The binder covers a stretch of β-sheet on the Variovorax immunity protein Imm1, where aromatic and other nonpolar side chains lie among acidic residues, with loops along the border. That binder is a 116-residue nanobody, and all three of its CDR loops reach this surface. All structures and binding outcomes here are computed predictions, not laboratory measurements.

Target sequence: MIDVTLNGELRAVASPQALRTALARFDADLPHYELWLCVPDGPSLCMLRSGPDAWLMHLRHPGDPGFTSEGDTARDGVAHYTLSNGQVDEYPLAWCIGLPRCHDAVVHFFASAGGRFDGVAWRES

Starting nanobody: QVQLVESGGGLVQPRGSLRLSCAASGFTSGIIYVSWYRQAPGKEREMVSTINIPPGQTNYSDSVKGRFTISRDNAKNTVYLHMNSLKPEDTAVYYCNAKTFSSSPWGQGTQVTVSS

Modelled complex:
């Protein structure tokens, strides 16, 4: 069973299809969010979204330095992200990938019980 | 930014117990995991235990398994290291370290001394 939390709140998700529908709704309803998918005693995936910009972090296990998505390395600057407790931080635009690809990676992680989607370019953190 | 302050170190007899605390302040929502490390005189710093904030999974070095337990407060601002069955070999400065989305800050450390 994979735990799905949106902005720190647990969400019941029964299937990969339900997850894809939920992602479309999250994007429509919220200007920003922090989404975690966690396999108990296993890998975790975070999607951070701020408006049109989003990026991913994949952890293979507890304590893993992890992998960050690599977007357009020519993009300079940062986007501002509001995290689960309302605190705001900045991350490089170069990490951001398009929302459809973030959705694909999130759905793949869910459907594969923790797999890292090969449609994303990943960089070790 | 995130600041970490360790506390709870001290002098303890062999087979005794001690609880270390790592209190986090500042930008705490960005913390992904917290680790305890230790460094004995003349030795390299070594990992002791890690707790991932989501989903709360833990990891331990072989030298402490079964004796130490890492945990966190429900408020998620303090991580504890419960140390039992202490040995002189556990004598070290203990540091907490956090991984955030963009940094890996360290605390200043707390001394644990197990007398012989």
């Amino acid at each position: 069973m994979i735990d799905v939390t949106l902005n720190g709140e647990l969400r019941a998700v029964a299937s990969p299809q339900a997850l894809r529908t939920a992602l479309a709704r999250f994007d429509a309803d919220l200007p920003h969010y922090e989404l975690w998918l966690c396999v108990p005693d296993g890998p975790s995936l975070c999607m951070l979204r701020s408006g049109p910009d989003a990026w991913l972090m994949h952890l293979r296990h507890p304590g893993d330095p992890g992998f960050t998505s690599e977007g357009d390395t020519a993009r300079d600057g940062v986007a501002h992200y509001t995290l689960s407790n309302g605190q705001v931080d900045e991350y490089p635009l170069a990490w951001c990938i398009g929302l459809p690809r973030c959705h694909d990676a999130v759905v793949h992680f869910f459907a594969s019980a923790g797999g890292r989607f090969d449609g994303v370019a990943w960089r070790e953190s | 930014q995130v600041q970490l302050v360790e506390s709870g170190g001290g002098l303890v007899q062999p087979r005794g117990s001690l609880r270390l605390s790592c209190a986090a302040s500042g930008f705490t929502s960005g913390i992904i995991y917290v680790s305890w490390y230790r460094q004995a005189p003349g030795k390299e710093r070594e990992m002791v235990s890690t707790i991932n904030i989501p989903p709360g999974q833990t990891n331990y070095s072989d030298s402490v398994k079964g004796r130490f337990t890492i945990s966190r407060d429900n408020a998620k601002n303090t991580v504890y290291l419960h140390m039992n069955s202490l040995k002189p070999e556990d004598t070290a400065v203990y540091y907490c370290n956090a991984k955030t989305f963009s940094s890996s800050p360290w605390g200043q450390g707390t001394q644990v001394t197990v007398s012989s």

Numbering runs sequentially along each chain rather than following an antibody scheme. Each design is built on the baseline, the best sequence so far, and every replacement is in the nanobody.

## Design 1: position 54

What does lysine in place of Pro54 do in CDR2?

Result: Predicted affinity rises, and this becomes the baseline. Proline rests against target Trp36. Lysine keeps that contact and adds a salt bridge to target Glu34, while binder Lys99 gains contact with target Met57. Lysine probably suits the spot because its hydrocarbon stem can lie against the ring while its charged tip reaches the acid.

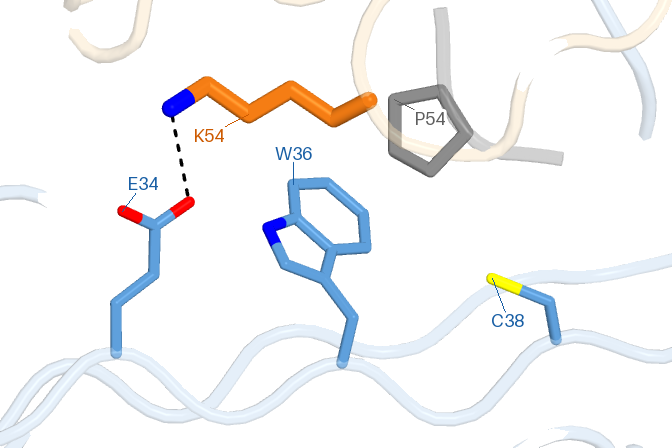
Lysine in place of Pro54 near target Glu34, Trp36 and Cys38, with the old side chain gray, the new one orange and target residues blue. The close-ups each come from a single predicted structure, whose polar contacts are dashed; the description keeps to bonds found in a majority of the models.

## Design 2: position 30

How does CDR1 take serine in place of Gly30?

Result: Predicted binding is essentially unchanged, so the baseline stays. Glycine grazes target Leu83, and serine only brushes target Leu83, Asp89 and Tyr91. Binder Phe101 loses contact with target Leu48, at no evident net cost.

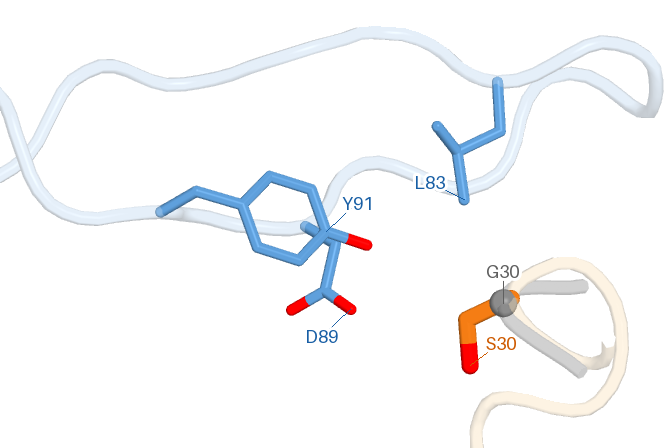
Serine in place of Gly30, with target Leu83, Asp89 and Tyr91.

## Design 3: positions 33 and 57

What about arginine in place of Tyr33 in CDR1, with isoleucine in place of Gln57 in CDR2?

Result: The pair is predicted to be severely damaging. Tyrosine hydrogen-bonds to the target backbone at Gly63 and Asp64, whereas arginine bonds at Pro62 and Asp64. Isoleucine touches target Cys38, but its nonpolar side chain cannot keep glutamine's hydrogen bond to the backbone of target Val39. Either replacement could be responsible.

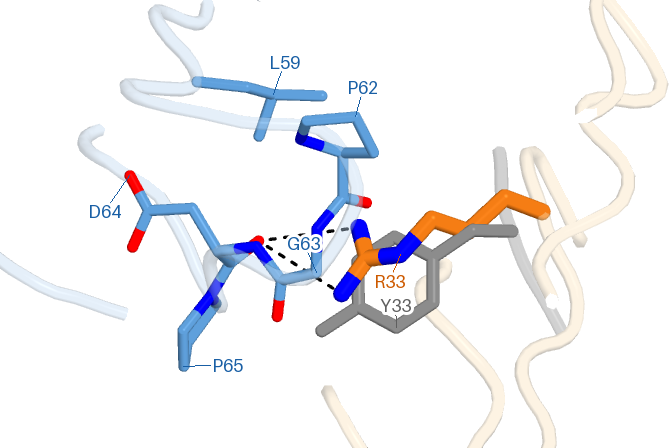
Arginine in place of Tyr33, with target Pro62, Gly63 and Asp64.

## Design 4: positions 33 and 101

What if arginine in place of Tyr33 comes with tyrosine in place of Phe101 in CDR3?

Result: Predicted affinity falls. Phe101 sits in a hydrophobic target pocket formed by Trp36, Cys46, Leu48, Trp55, Met57, Leu83 and Tyr91. Tyrosine hydrogen-bonds to target Glu34 but loses the pocket's Trp36, Cys46 and Met57, perhaps because its hydroxyl draws the ring toward a polar partner. Arginine also drops the bond to target Gly63, so the cause remains open.

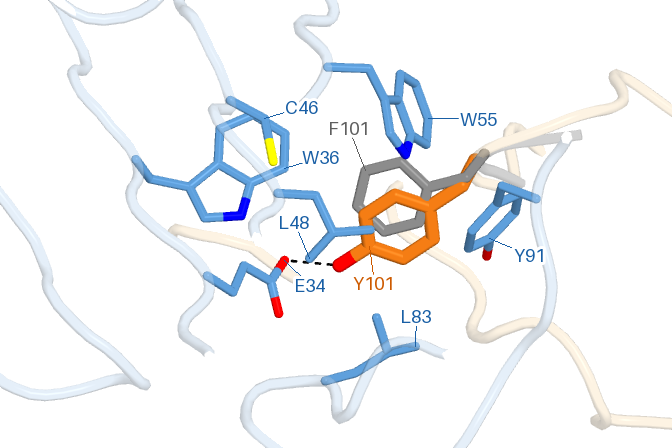
Tyrosine in place of Phe101, with target Glu34, Trp36, Trp55 and Tyr91.

## Design 5: position 101

How does tryptophan in place of Phe101 fare?

Result: Predicted binding is sharply reduced. Phenylalanine's pocket contacts give way to a model too uncertain to interpret. The double ring may be too large for the pocket, but no reliable contacts confirm that.

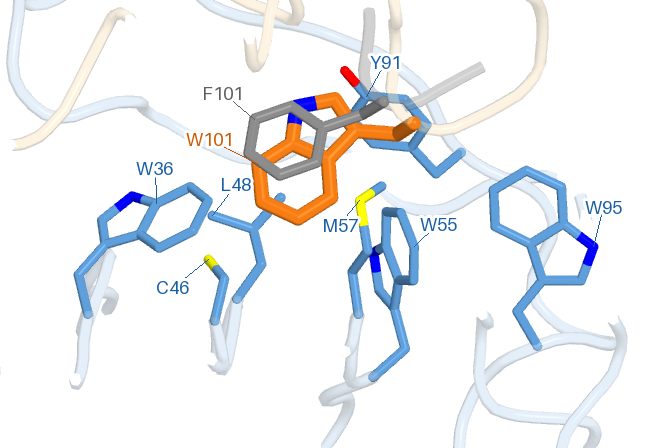
Tryptophan in place of Phe101, with target Trp36, Leu48, Trp55 and Tyr91.

## Design 6: position 29

What follows from arginine in place of Ser29 in CDR1?

Result: This design is predicted to bind worse. Serine hydrogen-bonds to target Gln87 through both backbone and side chain. Arginine still lies against target Asn85 and Gln87 but loses those bonds and the contact with target Leu83. A long side chain may keep the loop from settling closely.

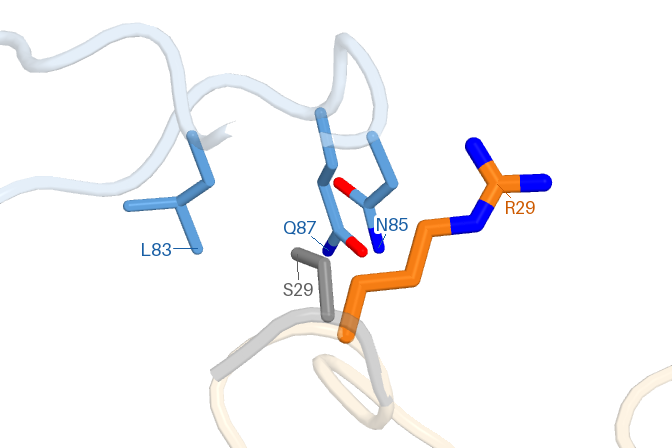
Arginine in place of Ser29, with target Leu83, Asn85 and Gln87.

## Design 7: position 32

Does leucine in place of Ile32 in CDR1 make a difference?

Result: The replacement is predicted to be damaging. Both isomers touch target Trp36 and Met57, so their own contacts do not explain the drop. Binder Ser102 loses contact with target Tyr91, which may reflect a small shift in fit.

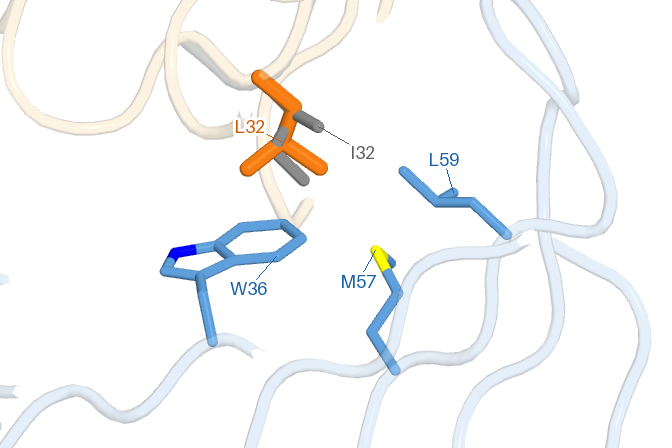
Leucine in place of Ile32, with target Trp36, Met57 and Leu59.

## Design 8: positions 99 and 102

What happens in CDR3 with leucine in place of Lys99 and glycine in place of Ser102?

Result: Predicted affinity falls steeply. Lysine lies against target Met57 and Pro65 and hydrogen-bonds to the latter's backbone. Leucine touches target Leu59 and Pro65 without that bond, and glycine gives up serine's contact with target Tyr91. Binder Tyr33 also loses its bonds to the target backbone. Lost polar anchoring is a plausible cause, though neither replacement is tested alone.

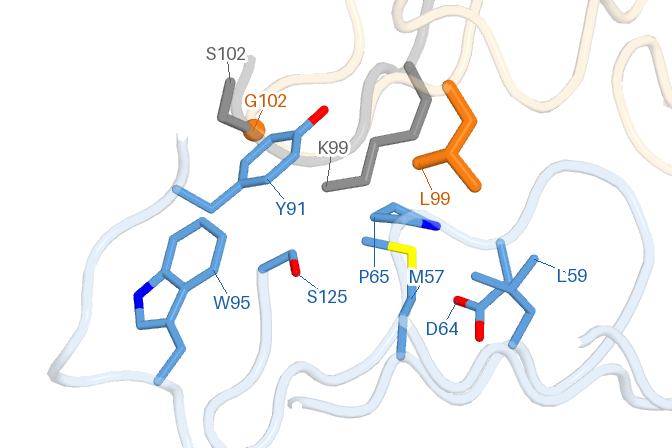
Leucine in place of Lys99 and glycine in place of Ser102, with target Met57, Leu59, Pro65 and Tyr91.

## Design 9: positions 57 and 99

How do tyrosine in place of Gln57 and threonine in place of Lys99 work together?

Result: Predicted binding is reduced. Tyrosine trades the hydrogen bond to target Val39 for one to target Asp3, while the short threonine only skims the residues lysine holds. Binder Tyr33 again loses its bonds to the target backbone, suggesting that Lys99 helps keep them in position.

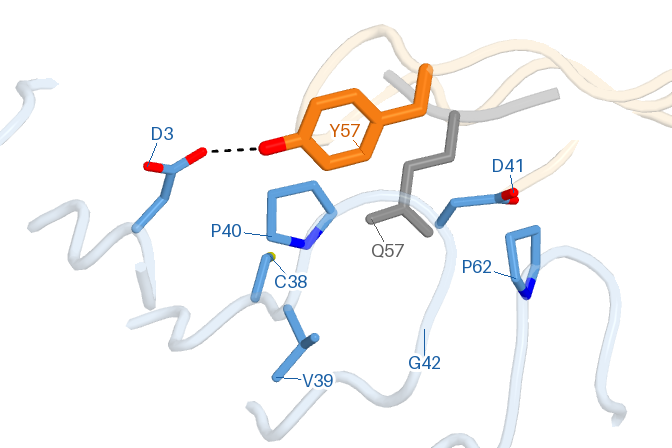
Tyrosine in place of Gln57, with target Asp3, Val39 and Pro40.

## Design 10: positions 28 and 57

What comes of arginine in place of Thr28 in CDR1, plus leucine in place of Gln57?

Result: The combination is predicted to bind worse. Threonine brushes target Gln87, while arginine finds no lasting partner. Leucine gives up glutamine's contacts with target Val39 and Pro62 and scarcely reaches target Pro40. Neither new side chain appears to replace what is lost.

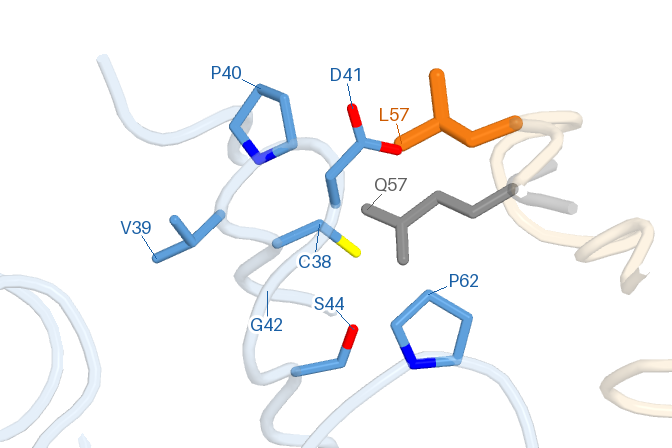
Leucine in place of Gln57, with target Val39, Pro40 and Pro62.

## Design 11: positions 29 and 55

What about glycine in place of Ser29, with phenylalanine in place of Pro55 in CDR2?

Result: Predicted binding is greatly improved, and both join Lys54 in the baseline. Proline touches only target Cys38, whereas phenylalanine spreads across target Asp3, Thr5, Trp36 and Cys38. Glycine sheds serine's side-chain contacts but keeps the backbone hydrogen bond to target Gln87, and the backbones of binder Gly26 and Thr28 now bond there too. Broader packing and a closer-fitting CDR1 may both contribute, apparently outweighing losses such as binder Gln57's bond to target Val39.

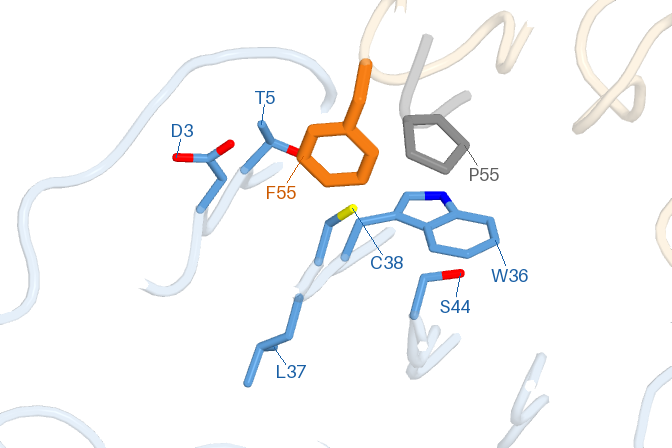
Phenylalanine in place of Pro55, with target Asp3, Thr5, Trp36 and Cys38.

## Design 12: position 30

How does serine in place of Gly30 behave on this baseline?

Result: It is again predicted to be tolerated, and glycine stays. As before, serine adds only glancing contact with target Asp89 and Tyr91, probably too little to matter.

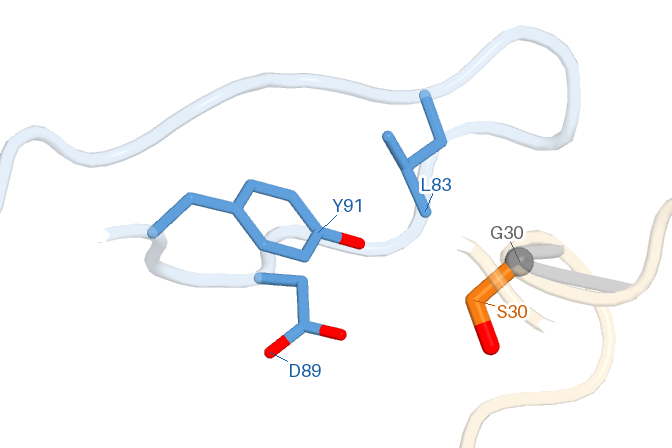
Serine in place of Gly30, beside target Leu83, Asp89 and Tyr91.

## Design 13: position 59

What does tyrosine in place of Asn59 do in CDR2?

Result: Predicted affinity holds about level, so the baseline stands. Asparagine grazes target Pro62, while tyrosine rests against target Asp41 and Pro62. Added contact does not always bring a predicted gain.

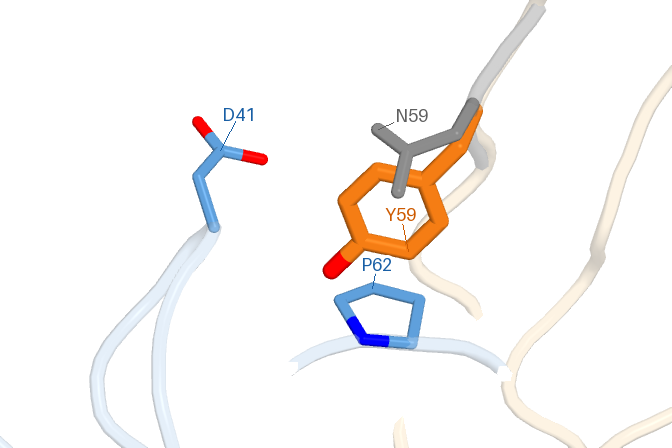
Tyrosine in place of Asn59, with target Asp41 and Pro62.

## Design 14: positions 29 and 102

How do glutamine in place of Gly29 and isoleucine in place of Ser102 fare?

Result: This design is predicted to bind far worse. Glutamine hydrogen-bonds to target Asn85, and isoleucine reaches target Trp95 as well as Tyr91. However, the backbone bonds from binder positions 26, 28 and 29 to target Gln87 disappear. That fits a need for a small residue at 29, although isoleucine may share the blame.

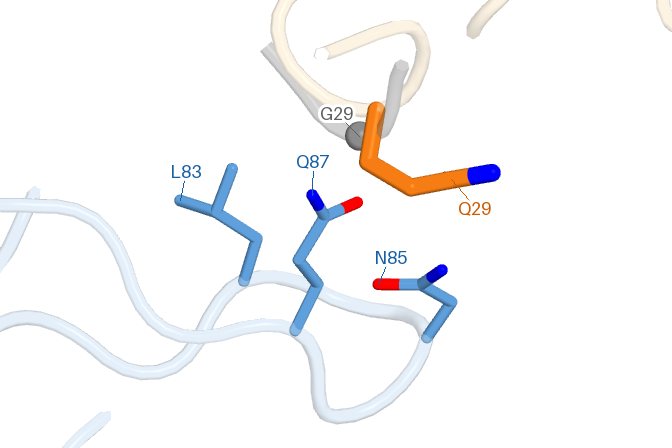
Glutamine in place of Gly29, with target Leu83, Asn85 and Gln87.

## Design 15: positions 26 and 30

What happens in CDR1 with glutamate in place of Gly26 and tyrosine in place of Gly30?

Result: Predicted binding is much reduced. Tyrosine gains hydrogen bonds to target Glu34 and Ser84, but glutamate has no stable partner, and binder positions 26 and 29 lose their backbone bonds to target Gln87. Either replacement may disturb a loop shape that glycine allows.

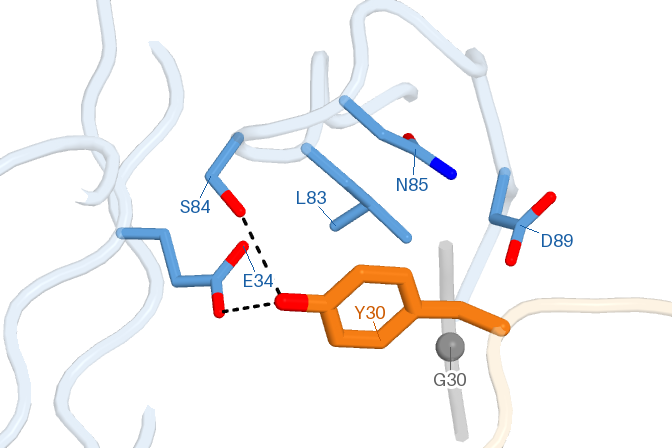
Tyrosine in place of Gly30, with target Glu34, Leu83, Ser84 and Asn85.

## Design 16: position 50

What is the effect of leucine in place of Thr50 in CDR2?

Result: It is predicted to be advantageous and enters the baseline. Both residues touch target Pro62, so no new partner explains the gain. The larger, nonpolar leucine may simply fit the proline ring more snugly.

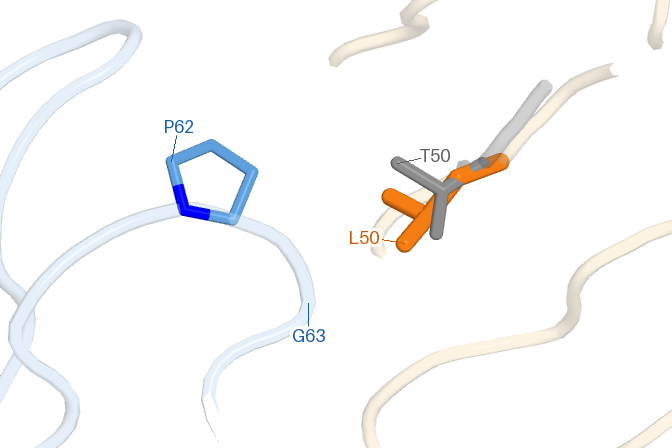
Leucine in place of Thr50, with target Pro62 and Gly63.

## The overall best

Design 16 carries Gly29, Leu50, Lys54 and Phe55. It is predicted to bind far better than the starting nanobody, and its interface is modelled with confidence.

Final sequence: QVQLVESGGGLVQPRGSLRLSCAASGFTGGIIYVSWYRQAPGKEREMVSLINIKFGQTNYSDSVKGRFTISRDNAKNTVYLHMNSLKPEDTAVYYCNAKTFSSSPWGQGTQVTVSS

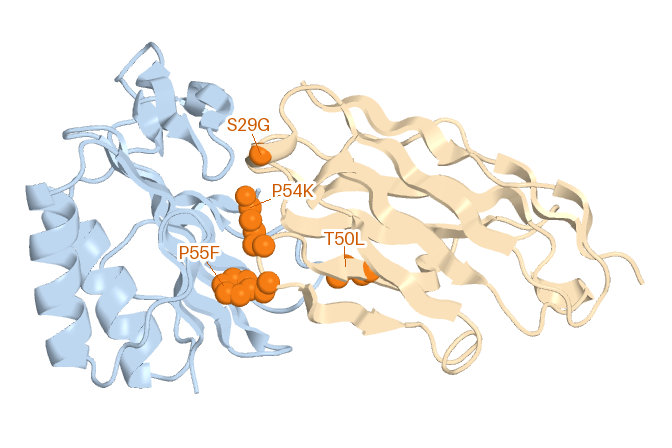
The whole final complex, with the target pale blue, the binder pale orange and side chains that differ from the start as orange spheres.

## What Imm1 wants from a binder

On the sheet, the predictions favor nonpolar side chains of particular shapes: binder Phe101 in the pocket, and Ile32 against target Trp36. Nearby they favor Lys54, which pairs with target Glu34, and the broad ring of Phe55, though its benefit is seen only together with Gly29.

Along target Gln87, the predictions favor backbone hydrogen bonds from CDR1, with glycine at binder positions 26 and 29 and a small residue at 30. Around the target loop from Pro62 to Pro65, they favor nonpolar Leu50 and hydrogen-bonding Tyr33 and Lys99 on the binder. The case for keeping the last two, like that for Gly26, Gln57 and Ser102, rests on paired replacements.

The predictions argue against tryptophan at binder position 101, leucine at 32 and long side chains at 29, and against adding side-chain contacts at the expense of CDR1's backbone hydrogen bonds.